The binder, an antibody Fv, covers a largely hydrophobic patch on subunit IIB of a bacterial PTS ascorbate transporter. A glycine-rich loop runs into a helix at the centre of the patch, flanked by neighbouring helices and another loop.

Target: MKILTVCGLGMGSSLILKMNVEAVLKQHGIQASVEHMDVSSAASANADVVITNAELVDNLKHLSCPVVVVNNYIDNAEITAALTQAKILPAGEPS

Starting design: VH: QVQLVQSGAEVKKPGSSVKVSCKASGGTFKYLYISWVRQAPGQGLEWMGGIIVIVGEANYAQKFQGRVTITADESSAYMELSSLRSEDTAVYYCATFELYTSREALEYWGQGTLVTVSS VL: DIQMTQSPSTLSASVGDRVTITCRASQNILFFLAWYQQKPGKAPNLLIYKASTLHTGVPSRFSGSGSGTEFTLTISSLQPDDLATYYCQQNSEIRTFGQGTKVEVK

Modelled complex:
């Protein structure tokens, strides 16, 4: 499984998102490759899921994989919700 | 919310080096991207370089590659400019944004540090 | 490095005038452009980021537009407090400023 975190031309923000996505995946025992890149590089990349902010979604609509939104790159609850929406993490149901 | 306080003015001779500090408070330092920007008297703004604090990775404008070194410790960033010339006389600013906001623009600025290079 | 070209270099206008400053990038930067205002003796202040988003506390008479390689800062009704030099900056990994536009009130 390959996840891309995407920011604009200043790649520092996608690195923060990548690091926190990796931490959330590790907490849940999920194996995935997480790479960060800018929006221009992401246009030609293959990935199973792209995670980006709301402002870049329109630049990534041509991708065939799901594009999910995280706006606060250090909010682990928002990141967990995005990974659940992308079906990388299981939806939590009370048992 | 982030506040940047820079070290004081410097007078330097040609050929020497200067190291300007920039202390950050009011945020989480490791999540900062910190740039250094200079302005010679009567001139425009000139971006010198910047550092992603959490990884310690710095990038530099081509003009300054090889003469400038940008580093950070627990709460401060530093810019060192070597082989000083009279043309390096300028006000040097540090400026920052919080990486997690994805703004990419320099939201918070230090007060500036005058560096004068004279013989 | 990406070159940023502002025009005009100096602009004279009357209070109440609509002022337009343009900025051109040497290559496509999408919407990753910021505008700054600098008054004499002061550090720059952020006005607009991501081409068109107004920074907190900036008066609504300021607006930004454009994408790709051409961008515009507009002051809808110039005020005396708007006497300053204005800079665009592209926000890639290697950032660059335009040369600046000095706005004077006649």

Numbering is sequential along each chain, not by an antibody scheme. All structures and outcomes here are computed by a prediction model, not measured in an assay.

At the start, the light chain gathers around target L9 and reaches V39, E55 and L56, with a salt bridge from light K50 to target E55. The heavy chain lies along the target helix from G12 to M19 and extends to I74. This design is the current lead until a variant beats it.

## Round 1

Heavy T101Y is predicted to be tolerated, with no gain, so the lead stays. The threonine in CDR-H3 has no consistent target contact, and the tyrosine only grazes target N71 and N72, apparently too lightly to matter.

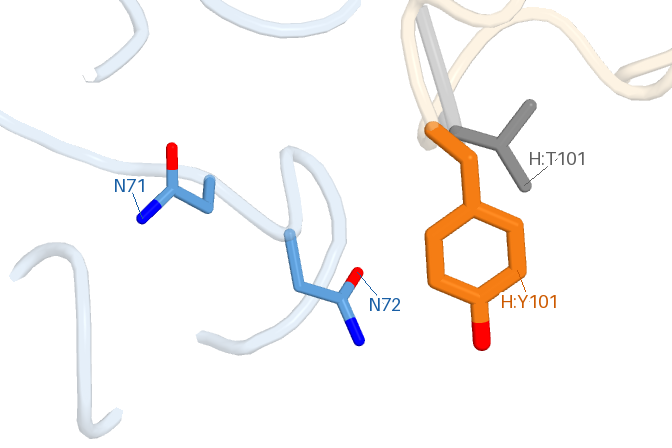
Heavy T101Y beside target N71 and N72, with the old side chain gray, the new one orange and target residues blue. These views use one predicted model apiece and draw its polar contacts as dashes; the text counts only contacts that most of the models share.

## Round 2

Heavy L99I with light S92V is predicted to diminish binding sharply. In the lead, heavy L99 rests on target G12, S13 and I16, and light S92 on target L9. The variant cannot be placed reliably. Both mutations add branching next to the backbone, which may crowd these sites, but either could be responsible.

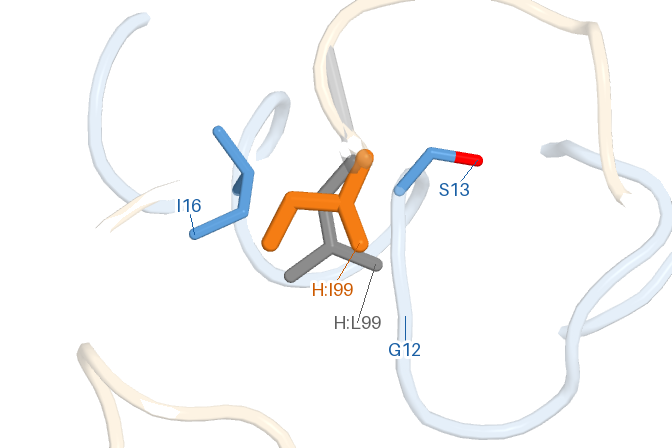
Heavy L99I with target G12, S13 and I16.

## Round 3

Heavy I54T with light N28S scores about level with the lead, which stays. In CDR-H2, the smaller threonine keeps target I16 but gives up M19, which heavy V55 picks up, perhaps compensating. Light position 28 makes no lasting contact either way. Elsewhere, heavy Y31 loses target I16 and light F31 loses target E55.

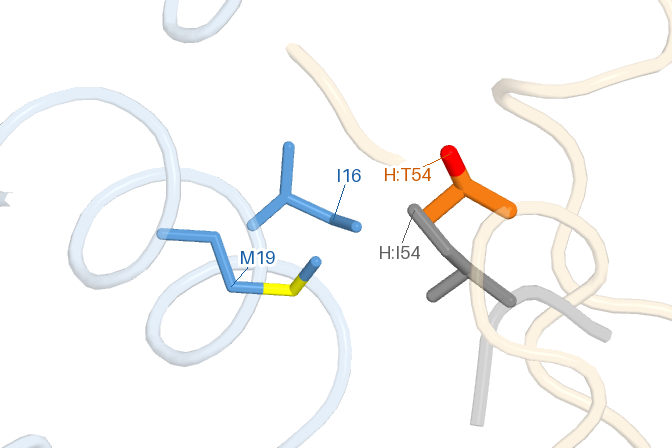
Heavy I54T with target I16 and M19.

## Round 4

Heavy Y31V with light N91M is inferior by the score. Heavy Y31 spans target I16 and I74, while light N91 merely brushes target L9 and G10. The variant's pose is uncertain. Valine may be too short to bridge the two isoleucines, though the methionine could also be at fault.

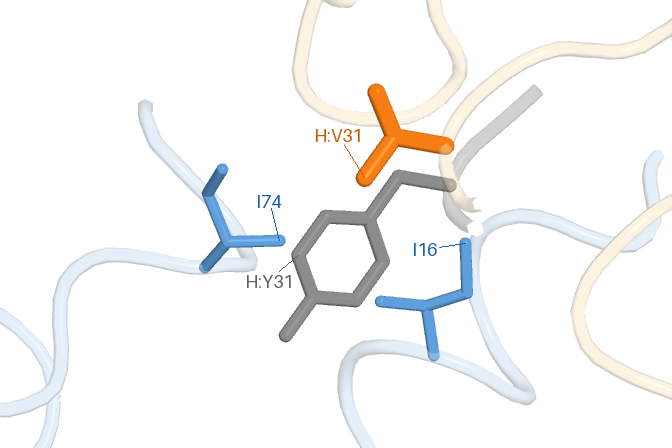
Heavy Y31V with target I16 and I74.

## Round 5

Heavy Y31W with light L30F is predicted to boost binding, and both are carried forward. The tryptophan still spans target I16 and I74, now with a broader ring. In CDR-L1, the leucine reached only target V39, whereas the phenylalanine adds L9, S40 and N59. Hydrogen bonds appear from the heavy L99 backbone to target S13 and from heavy S102 to target E55, while heavy I54 loses target I16. Larger aromatics plausibly cover more hydrophobic surface, but their contributions cannot be separated.

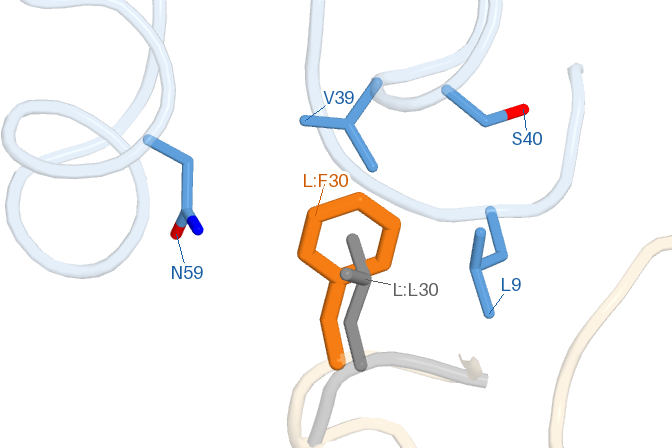
Light L30F with target L9, V39, S40 and N59.

## Round 6

Heavy I54G with light I29L is less likely to bind, by the model. Glycine gives up the contact with target M19, while light position 29 stays against target L9. Light E93 gains a backbone hydrogen bond with target L9, but heavy Y100 loses its own with target Y73. Since threonine was tolerated at heavy 54, losing the side chain altogether may matter more than losing M19, though the leucine may contribute.

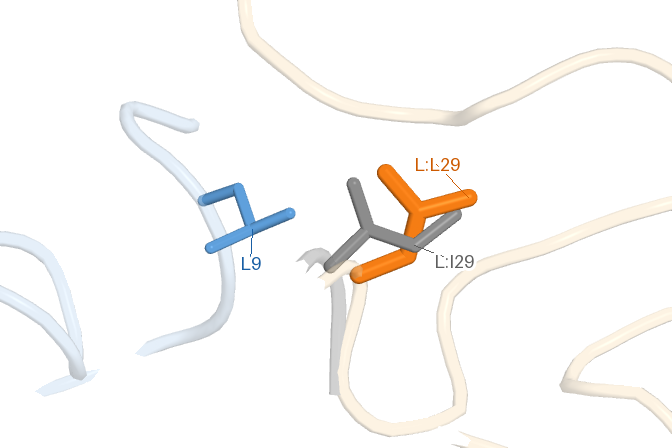
Light I29L with target L9.

## Round 7

Light I29Y with light F32Y is predicted to destabilize the complex severely. Both original residues press on target L9, and light F32 also meets target G8 and L56. No dependable pose emerges. Extra bulk and two hydroxyls probably suit this nonpolar cluster poorly.

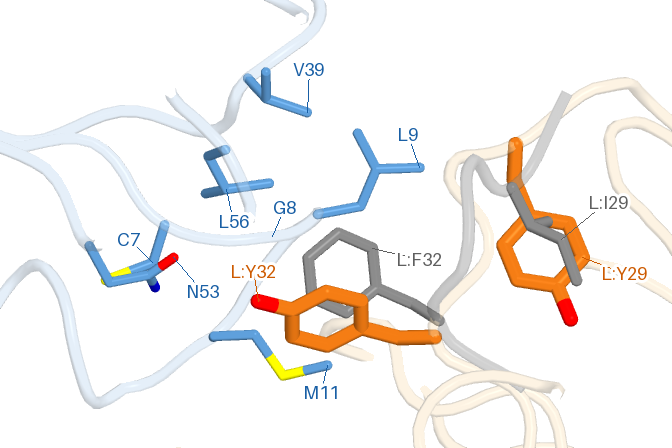
Light F32Y and I29Y with target residues including G8, L9, V39 and L56.

## Round 8

Heavy Y100F with light F32I is far inferior by the score. Heavy Y100 lies against target I74 and forms a backbone-to-backbone hydrogen bond with target Y73, which phenylalanine could in principle keep. Isoleucine at light 32 removes the flat ring from target G8, L9 and L56. That may be the larger loss, but the model cannot settle on a pose to show it.

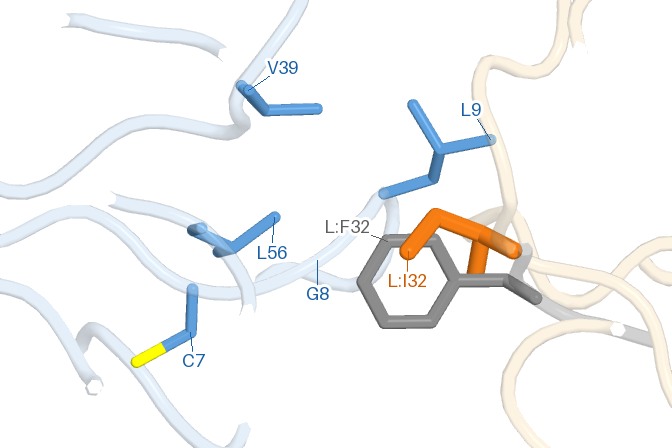
Light F32I with target residues including G8, L9 and L56.

## Round 9

Heavy V55W with heavy Y100L is predicted to be very damaging. The compact valine sits on target L15, where tryptophan may not fit, and leucine removes the ring beside target I74. With the variant's placement unresolved, either explanation remains possible.

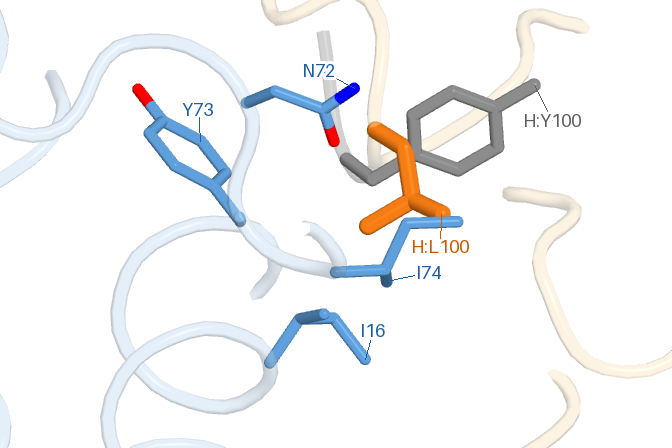
Heavy Y100L, laid onto the earlier design's pose, with target I16, N72, Y73 and I74.

## Round 10

Light E93P is predicted to diminish binding. The CDR-L3 glutamate rests on target M11, whereas proline meets G10. Heavy E104 and light R95 now contact target M11, and heavy S102 meets target Y73, but two hydrogen bonds disappear: heavy Y100 to target Y73 and heavy S102 to target E55. Proline's constrained backbone may shift the fit across the interface.

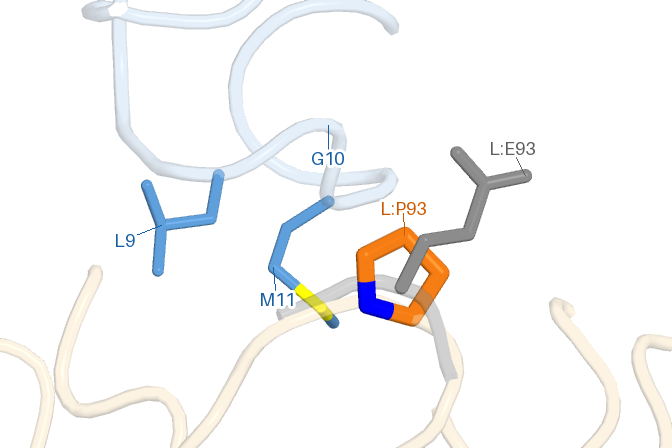
Light E93P with target L9, G10 and M11.

## Round 11

Heavy Y33N is inferior by the score. Neither residue holds a contact with the target, yet heavy I52 loses its packing on target G12. The tyrosine may therefore support neighbouring binder residues in a way the small asparagine cannot.

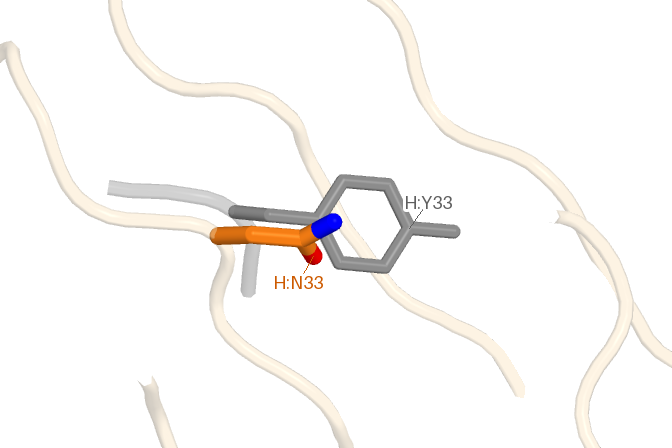
Heavy Y33N, with no target residue near enough to draw.

## Round 12

Heavy E98P is predicted to be advantageous and joins the lead. Neither residue makes a persistent target contact, so the contacts do not explain the gain. Proline might hold CDR-H3 in a useful shape just ahead of heavy L99 and Y100, or removing the charge might help.

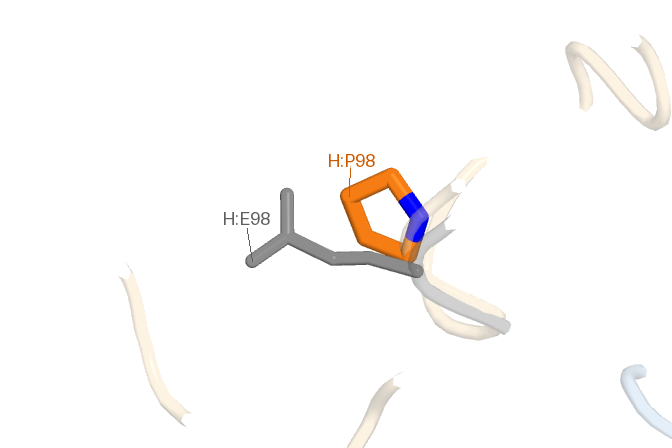
Heavy E98P, with no target residue near enough to draw.

## Round 13

Heavy Y100F with light F32Y is much less likely to bind, by the model. The pair removes a hydroxyl from the ring beside target I74 and adds one to the ring against target G8, L9 and L56. The pose becomes unreliable. Each mutation has appeared in another heavily penalized pair, but neither alone, so the cause stays ambiguous.

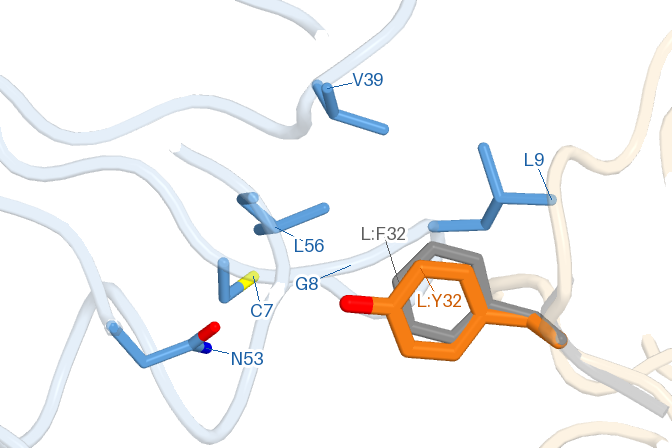
Light F32Y with target residues including G8, L9, N53 and L56.

## Round 14

Heavy T101Y, now on the current lead, is again predicted to be tolerated without benefit and is not kept. Threonine skims target S13, N71 and Y73, while tyrosine settles against N72, and heavy S102 gains a hydrogen bond to target N53. Added contact along this polar edge seems to bring little.

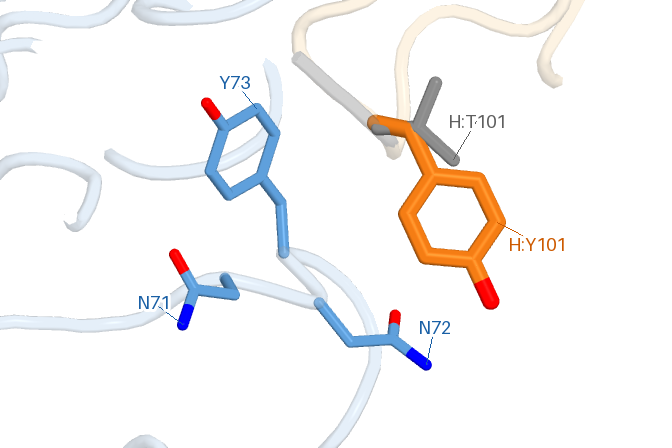
Heavy T101Y with target N71, N72 and Y73.

## Round 15

Light F31Y with light E93Q is predicted to destabilize the complex greatly. Light F31 packs against target E55 and L56, but tyrosine only grazes E55 and N59. Light E93, which in this lead both rests on target M11 and hydrogen-bonds to its backbone, gives way to a glutamine that just brushes L9, G10 and M11. Heavy L99 also loses packing on target S13. A carboxylate may suit this loop's backbone better than an amide, but both sites loosen together.

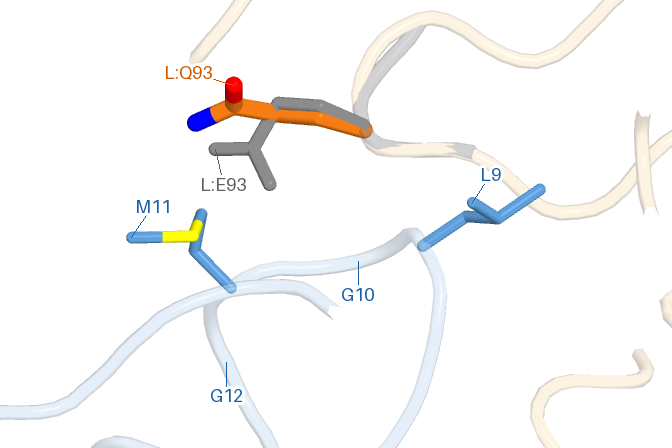
Light E93Q with target L9, G10, M11 and G12.

## Round 16

Heavy T28L with heavy F29Y is superior by the score, and both are kept. Neither original CDR-H1 residue holds a target contact. The leucine just reaches target I74, and the tyrosine stays clear of the target. Light K50 loses its packing on target E55 but keeps the salt bridge. These small changes hardly explain the gain, which may come from the loop's shape.

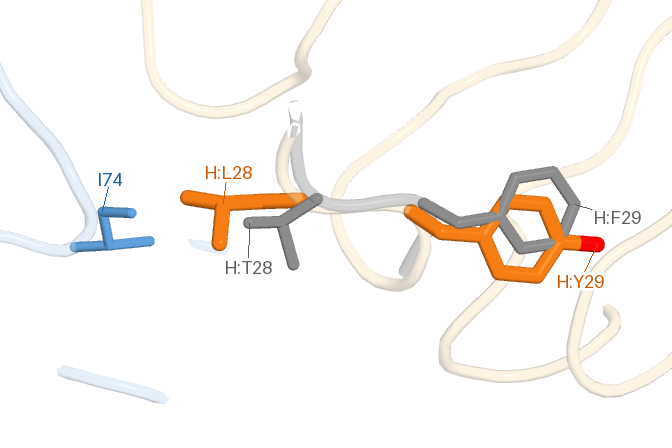
Heavy T28L and F29Y with target I74.

## What the target wants

The best design overall carries heavy T28L, F29Y, Y31W and E98P, plus light L30F. It is far superior to the start by the score, although its predicted interface is only moderately confident.

Final design: VH: QVQLVQSGAEVKKPGSSVKVSCKASGGLYKWLYISWVRQAPGQGLEWMGGIIVIVGEANYAQKFQGRVTITADESSAYMELSSLRSEDTAVYYCATFPLYTSREALEYWGQGTLVTVSS VL: DIQMTQSPSTLSASVGDRVTITCRASQNIFFFLAWYQQKPGKAPNLLIYKASTLHTGVPSRFSGSGSGTEFTLTISSLQPDDLATYYCQQNSEIRTFGQGTKVEVK

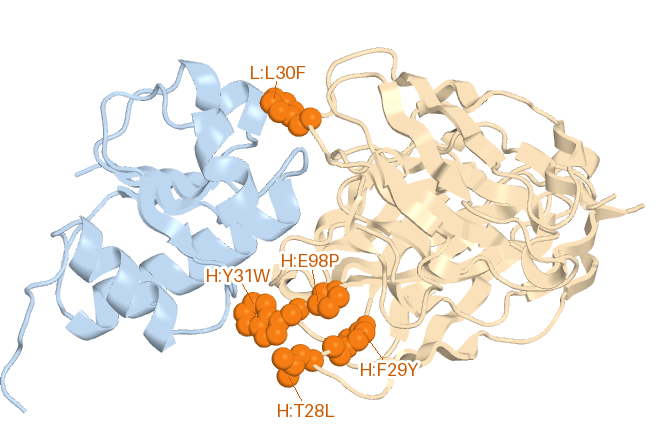
The final complex, with the target pale blue, the binder pale orange and side chains that differ from the start as orange spheres.

The predictions favor nonpolar cover for target L9, V39 and L56, supplied by light I29 and phenylalanines at light 30, 31 and 32. They favor a large aromatic at heavy 31 across target I16 and I74, leucine at heavy 99 on target G12, S13 and I16, and tyrosine at heavy 100 beside target Y73 and I74. Compact aliphatic residues at heavy 52, 54 and 55 follow the target helix. Most of these preferences rest on paired mutations or modelled contacts.

Among the polar contacts, the predictions favor glutamate at light 93, facing the target M11 backbone. The links from light K50 to target E55 and heavy E104 to target S13 are present but untested. Behind the interface, tyrosine at heavy 33 and proline at heavy 98 are preferred, while enlarging heavy 101 brings no predicted gain.

The model disfavors proline at light 93 and asparagine at heavy 33. With less certainty about individual causes, it also argues against tyrosines at light 29, 31 and 32, shrinking heavy 31, glycine at heavy 54, bulk at heavy 55, and replacing heavy L99, heavy Y100 or light F32, even conservatively.